User: The target is a HEPN domain-containing protein from Streptomyces, possibly just one domain of it. Where does my nanobody sit on it?

Target sequence: MTRWNQGRATVDALIDSGGLERAPASQQAAEAELVRARTHVGSARQLAATDPEGAYTLAYDAARRALAAVLQNQGLRATSRGGHTVIYEAVRAQLDPPLGSMLRPFNRMRARRNEVE

Starting nanobody: QVQLQESGGGLVQAGGSLRLSCAASGSIGSILAMGWYRQAPGKEREFVAGILLHILTDYADSVKGRFTISRDNDTVYLQMNSLKPEDTAVYYCAALRLLPPSEGESHAYWGQGTQVTVSS

Co-folded model of the target and the binder:
């Protein structure tokens, strides 16, 4: 089972609040999700000029799957209560400082998606 | 066990351009994101640009419109146009891996840095 050093207090708090839960860790499943995410990115690139809203949907889903895969490798997953916000917060806490900024595109897309809905 | 090697730094006059490259090697199959940070003397390392999943880009406000990040396979590039003396810094490549190879290992990897100096 993969252990994390940075962000453990945040991850533990998310588990305690019911936003995140423990699940069987699987490096193989996490890697498969990353492959699927990259496939969706390729599709999004193909659509960008002709169907920008479809491309947005695929890119957002790809990013969500990739971040969820980080957690899956750690034996964690977001609950329905936690949703996409918890996925972002749990991964960001493990990287920031200083690398949380590399995840800003996902959070920006998440916020835009929630605003429209 | 990811190694990042930057290249393309140097001395350039204000208004000029440089293109930085960063090649990743080693256990690279799970690289989720790559990007650039910079550190000027006496300042904290700051985010410059990042690319998530080869397509989702973002930029610091101070470089937006002047810098362009791109990625081809496991090499990331930073095209820097309209350079200003304020852009003088050591530029560091960073990579985020999905799956660290061992317990306790960071998801994040850094290059050694490349100096960019912009003269007036």
């Amino acid at each position: 089972m993969t252990r994390w050093n940075q962000g453990r207090a945040t991850v533990d708090a998310l588990i305690d609040s019911g936003g995140l839960e423990r699940a069987p860790a699987s490096q193989q499943a996490a890697e498969a999700e990353l492959v699927r995410a990259r496939t969706h990115v390729g599709s999004a690139r193909q659509l960008a000029a002709t169907d920008p809203e479809g491309a947005y949907t695929l890119a957002y889903d790809a990013a969500r799957r990739a971040l969820a895969a980080v957690l899956q490798n750690q034996g964690l997953r977001a609950t329905s209560r936690g949703g996409h916000t918890v996925i972002y917060e749990a991964v960001r806490a493990q990287l920031d400082p200083p690398l949380g900024s590399m995840l800003r595109p996902f959070n920006r897309m998440r916020a835009r998606r929630n605003e429209v809905e | 066990q990811v190694q990042l090697q930057e290249s393309g730094g140097g001395l350039v006059q204000a208004g000029g351009s440089l293109r930085l490259s960063c090649a990743a090697s080693g256990s690279i199959g799970s690289i989720l994101a790559m990007g650039w940070y910079r550190q000027a003397p006496g300042k904290e390392r700051e985010f410059v640009a990042g690319i998530l999943l080869h397509i989702l880009t973002d930029y610091a406000d101070s470089v937006k419109g002047r810098f362009t990040i791109s990625r081809d396979n496991d090499t990331v590039y930073l095209q820097m146009n309209s350079l200003k003396p304020e852009d003088t810094a050591v530029y560091y490549c960073a990579a985020l891996r999905l799956l660290p190879p061992s317990e306790g290992e960071s998801h994040a990897y850094w290059g050694q840095g490349t100096q960019v100096t912009v003269s007036s």

Model: It covers a mostly helical surface that mixes hydrophobic side chains with several arginines. All structures and binding outcomes here are predicted rather than measured. Residues are numbered sequentially along each chain, not by an antibody scheme. Each mutant is compared with the reference, the best design so far.

User: What does L98F in CDR3 do?

Model: Predicted binding is essentially unchanged, so the starting design remains the reference. Leucine rests against the target's L34, A69 and V70. The larger phenylalanine also reaches A30 and E31, without evident benefit.

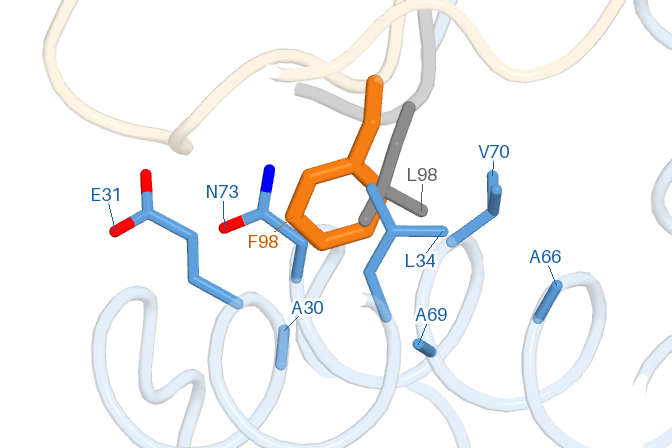
L98F beside target A30, E31, L34, A69 and V70, with the old side chain gray, the new one orange and target residues blue. These views use one predicted model apiece and draw its polar contacts as dashes; the text follows the consensus of the predictions, so the two can differ.

User: And L99I next door?

Model: The modelled interface improves, and this mutant becomes the reference. Leucine touches only the target's E31, whereas isoleucine also meets Q27 and N73. Branching closer to the backbone may fit these helices better.

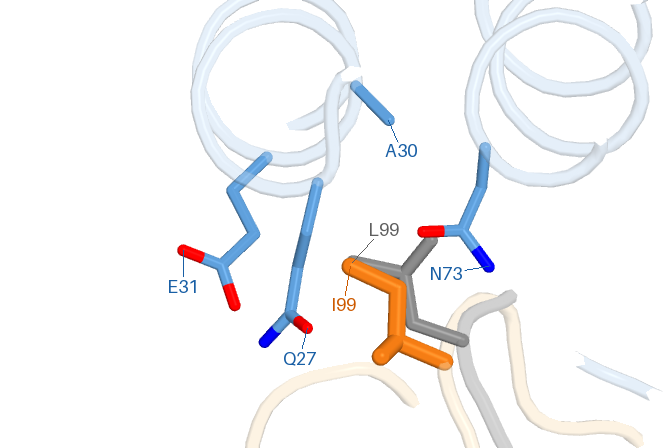
L99I with target Q27, A30, E31 and N73.

User: What about H54E together with L96I?

Model: Predicted affinity rises, and both changes carry forward. In CDR2, glutamate keeps the backbone hydrogen bond to target R45 and adds a salt bridge with R38. In CDR3, isoleucine covers the same hydrophobic patch as leucine, target L95, L99 and M102. The charge pair is a possible explanation, but neither change is isolated.

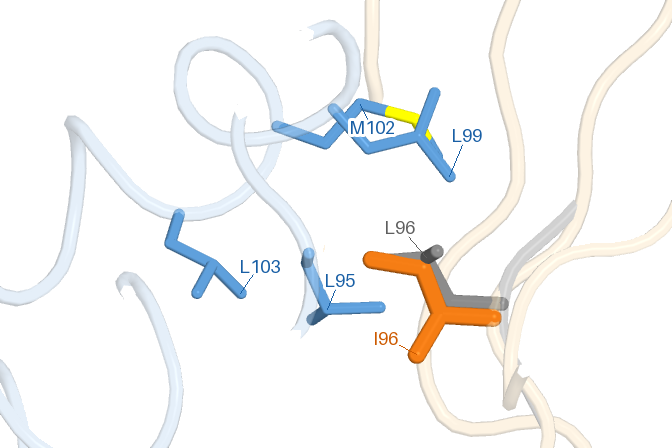
L96I among target L95, L99, M102 and L103.

User: How does M34A with L98R fare?

Model: Predicted binding is reduced, so the reference stands. Binder position 34 only grazes target M102 either way. Arginine at 98 keeps target L34 but loses A30, E31, A69 and V70, and lies near the positively charged R38. Repulsion may contribute, though M34A could also matter.

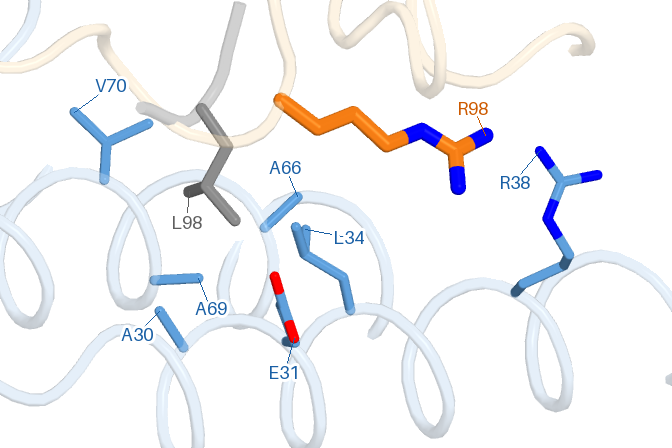
L98R near target L34, R38, A69 and V70.

User: What if E54F is made alone?

Model: Predicted affinity holds about level, and glutamate stays. Phenylalanine gives up the salt bridge, yet still lies against target R38 and keeps the backbone bond to R45. That suggests a negative charge is not essential here.

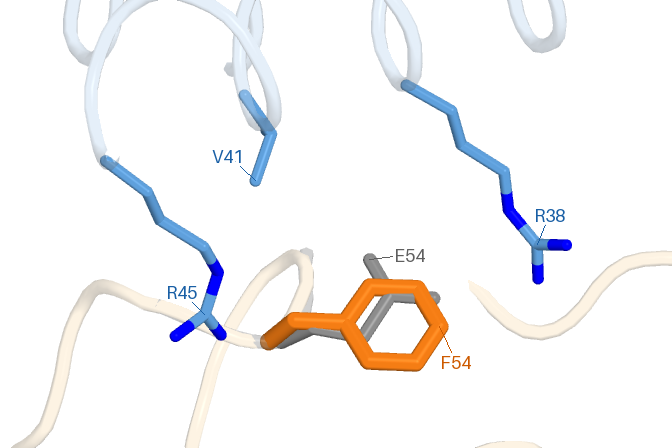
E54F with target R38, V41 and R45.

User: And D58S with R97K?

Model: This mutant is less likely to bind, by the model, and is dropped. The CDR2 aspartate forms salt bridges with target R104 and R108, while serine retains only the contact with P105. Binder position 97 has no consistent target partner in either form, so the lost bridges are the more visible suspect, though unproven.

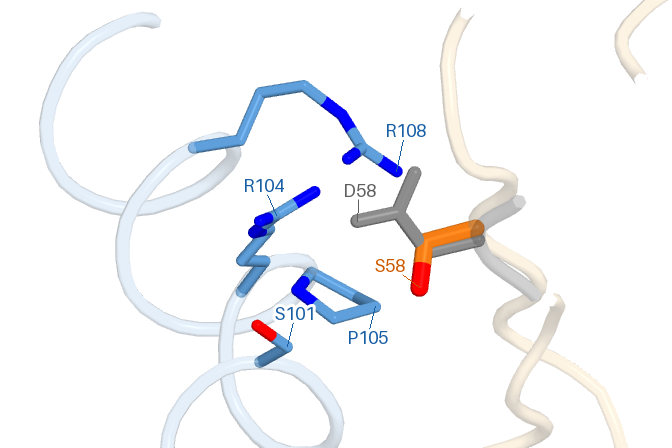
D58S with target S101, R104, P105 and R108.

User: What happens with G35T and A94E?

Model: The modelled interface deteriorates sharply, and neither change is kept. The small glycine and alanine sit at the fringe of target M102. Threonine now presses on it, glutamate skims target P98, and the nanobody shifts. Binder Y37 loses its hydrogen bond to the target's P98 backbone and its packing against L99 and M102. Added bulk or charge probably suits this close hydrophobic fit poorly.

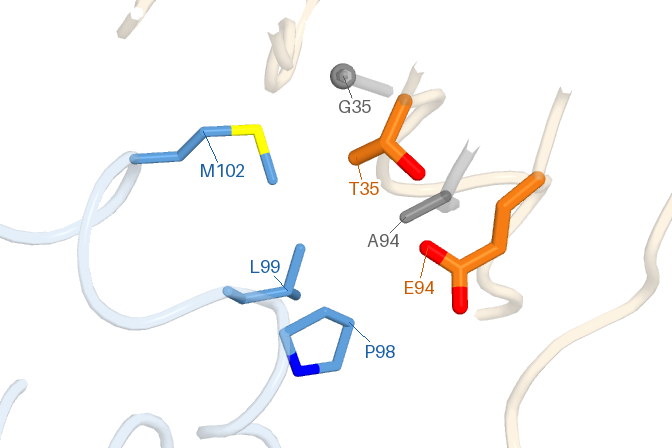
G35T and A94E near target P98, L99 and M102.

User: How about G29A plus D58M?

Model: Predicted affinity falls, leaving the reference in place. Binder position 29 keeps its backbone hydrogen bond to target R38. Methionine at 58 lies along target R104 and P105 but cannot form the salt bridges to R104 and R108. Packing may be a poor substitute for charge there, although G29A could share responsibility.

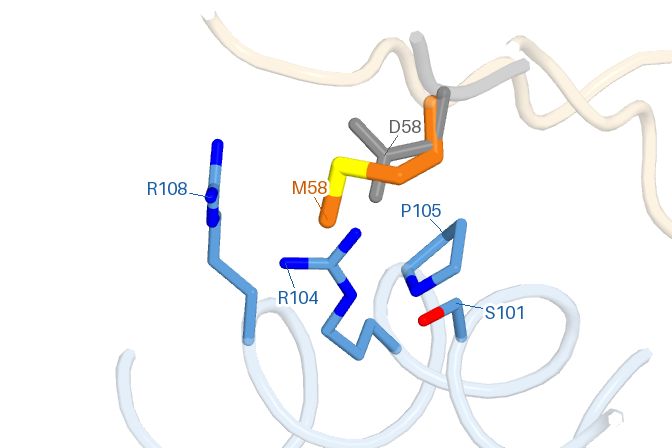
D58M with target S101, R104, P105 and R108.

User: What do L32I and L98A do together?

Model: Predicted binding is improved, making this the new reference. In CDR1, position 32 trades target L34 for A66. Alanine at 98 retains only target L34, while the neighbouring binder I99 gains target A30 and L34. The smaller residue may let its neighbour settle closer, but the credit belongs to the pair.

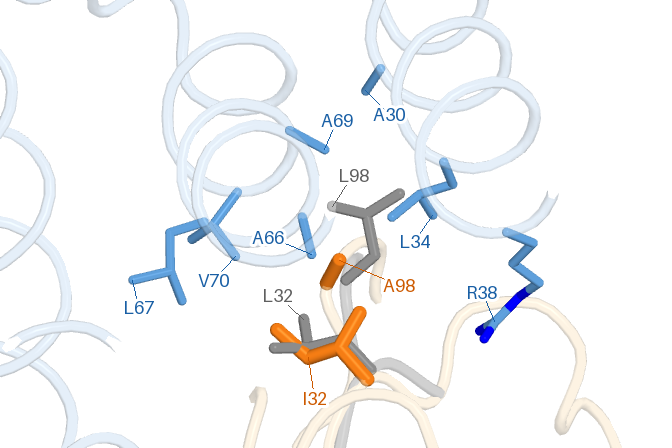
L98A and L32I near target A30, L34, A66, A69 and V70.

User: And G35Y with I99R?

Model: Predicted affinity falls steeply, so both are discarded. Tyrosine pushes against target P98, L99 and M102, and the nanobody moves, with binder Y37 and F47 both losing target M102. Arginine at 99 hydrogen-bonds to target Q27 but gives up A30, E31 and L34. Either change could hurt, though a second shifted pose with a larger residue at 35 suggests crowding.

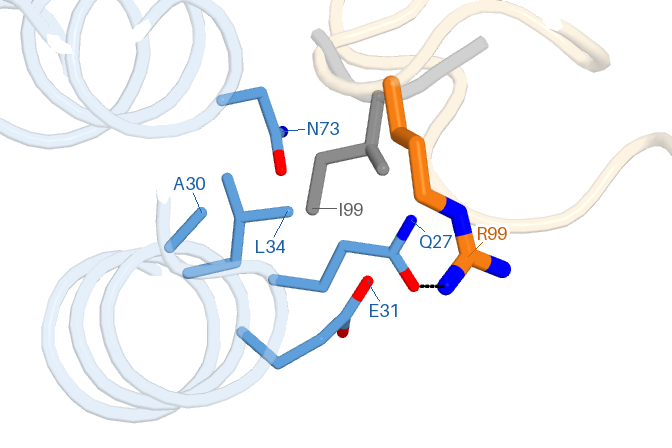
I99R with target Q27, A30, E31, L34 and N73.

User: What does S30W do in CDR1?

Model: The model finds it about as likely to bind, and serine stays. Serine hardly reaches the target, whereas tryptophan spreads over its E31, L34, V35 and R38. Meanwhile, binder I31 loses its backbone bond to target R38, and binder I32 loses target A66. The gains and losses may cancel.

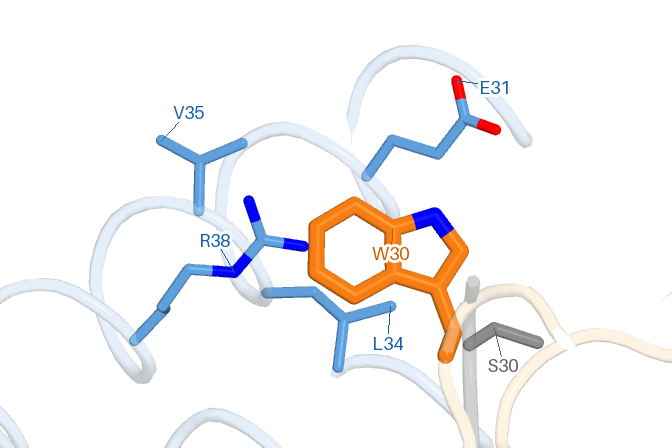
S30W with target E31, L34, V35 and R38.

User: What about pairing D58S with I96V?

Model: Predicted binding is reduced, and the reference holds. Serine hydrogen-bonds to the target's S101 backbone but forfeits the salt bridges. The shorter valine touches target P98 and L99 while losing L95 and M102, and binder Y37 and F47 also lose that methionine. Both the charged and the hydrophobic losses could contribute.

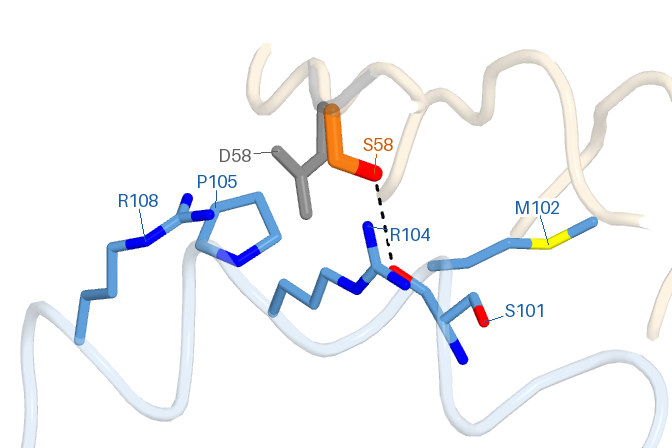
D58S near target S101, M102, R104, P105 and R108.

User: And D58S with E103P?

Model: Predicted binding is about unchanged, and neither is adopted. Serine again swaps the salt bridges for a bond to the target's S101 backbone. In CDR3, glutamate has no lasting contact, and proline just brushes target R3. The contacts do not explain why this pair is tolerated. Proline may compensate, or the bridges may matter less than the other mutants suggest.

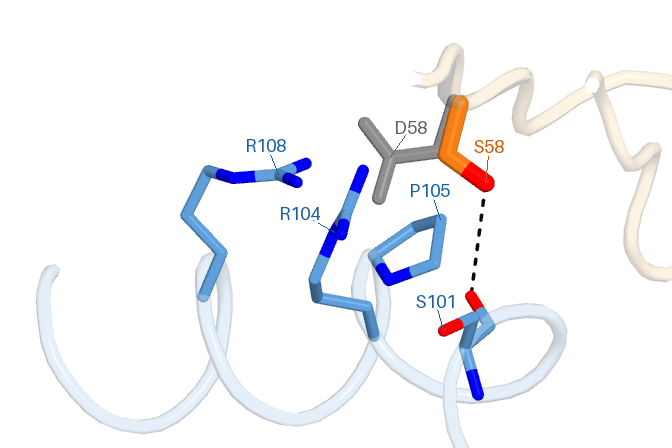
D58S beside target S101, R104, P105 and R108.

User: How does L53Y in CDR2 turn out?

Model: The modelled interface deteriorates, so leucine remains. It nestles among target V41, A62, A63 and A66. Tyrosine loses A63, reaches the target's L34 and A37, and hydrogen-bonds to the L34 backbone. Binder I31 also loses its bond to target R38. This alanine-lined surface seems to suit a compact aliphatic side chain better than a long, polar-tipped ring.

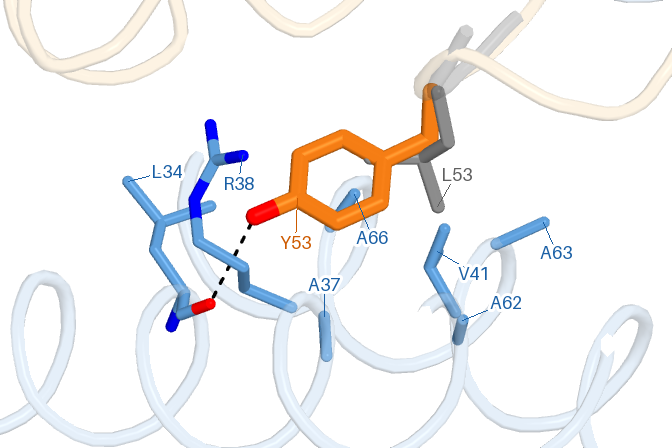
L53Y among target L34, A37, V41, A62, A63 and A66.

User: What about P100S?

Model: The modelled interface is no better or worse overall, and proline is retained. Both residues make only glancing contact with target N73, which fits a peripheral role.

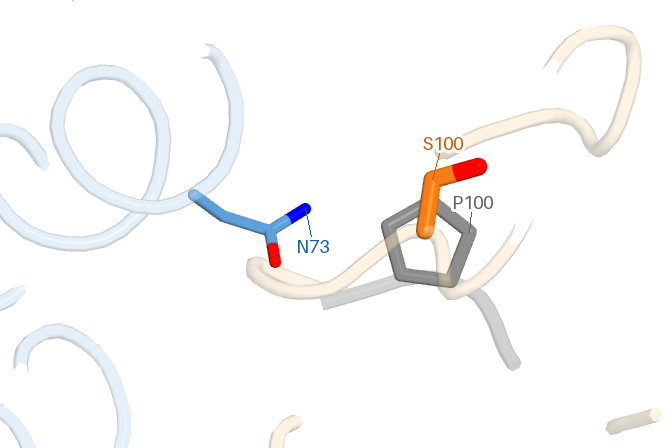
P100S beside target N73.

User: And G29E?

Model: Predicted affinity stays about the same, as does the reference. Glycine only skirts target R38 here. Glutamate gains a hydrogen bond to it through the backbone but forms no salt bridge, so its charge appears to go unused.

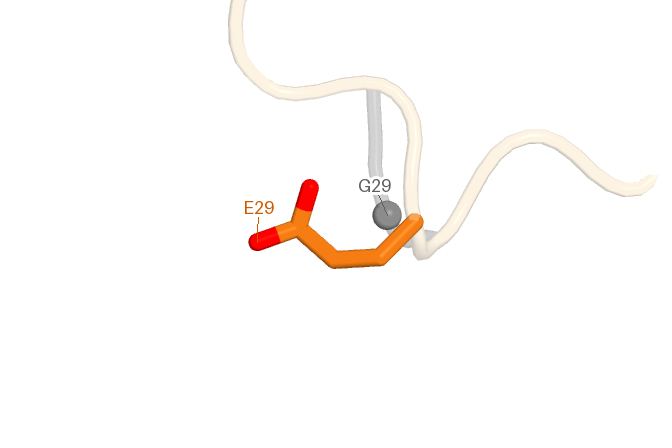
G29E, with no target residue close enough to be drawn.

User: Which design is best overall?

Model: It is the reference carrying L32I, H54E, L96I, L98A and L99I. Its predicted binding is greatly improved over the start, and its interface is modelled with confidence.

Final nanobody: QVQLQESGGGLVQAGGSLRLSCAASGSIGSIIAMGWYRQAPGKEREFVAGILLEILTDYADSVKGRFTISRDNDTVYLQMNSLKPEDTAVYYCAAIRAIPPSEGESHAYWGQGTQVTVSS

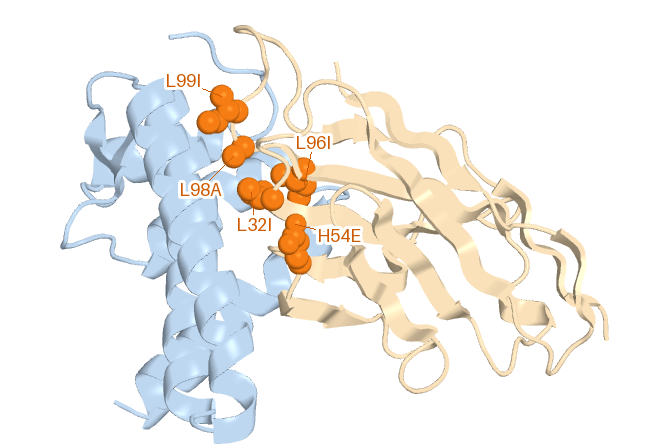
The final complex, with the target pale blue, the binder pale orange and side chains that differ from the start as orange spheres.

User: So what does this target want from a binder?

Model: The predictions favor well-fitted hydrophobic side chains over sheer size. The target's patch around P98, L99 and M102 takes the framework aromatics Y37, F47 and W110, together with binder I96. Binder L53 and I32 supply aliphatic packing around target A66. Isoleucine at binder position 99 spans target Q27, A30, E31, L34 and N73, with alanine sufficing beside it at 98.

Among polar contacts, they favor backbone hydrogen bonds from binder positions 31 and 54 to target R38 and R45. Aspartate at 58, facing target R104 and R108, is the safer choice, although one mutant loses it at no predicted cost.

They disfavor tyrosine at binder position 53 and, judging only from paired changes, arginine at 98 or 99 and valine at 96. Above all, they favor keeping binder positions 35 and 94 small and uncharged, since the mutants that enlarge them shift the nanobody and show the largest predicted losses.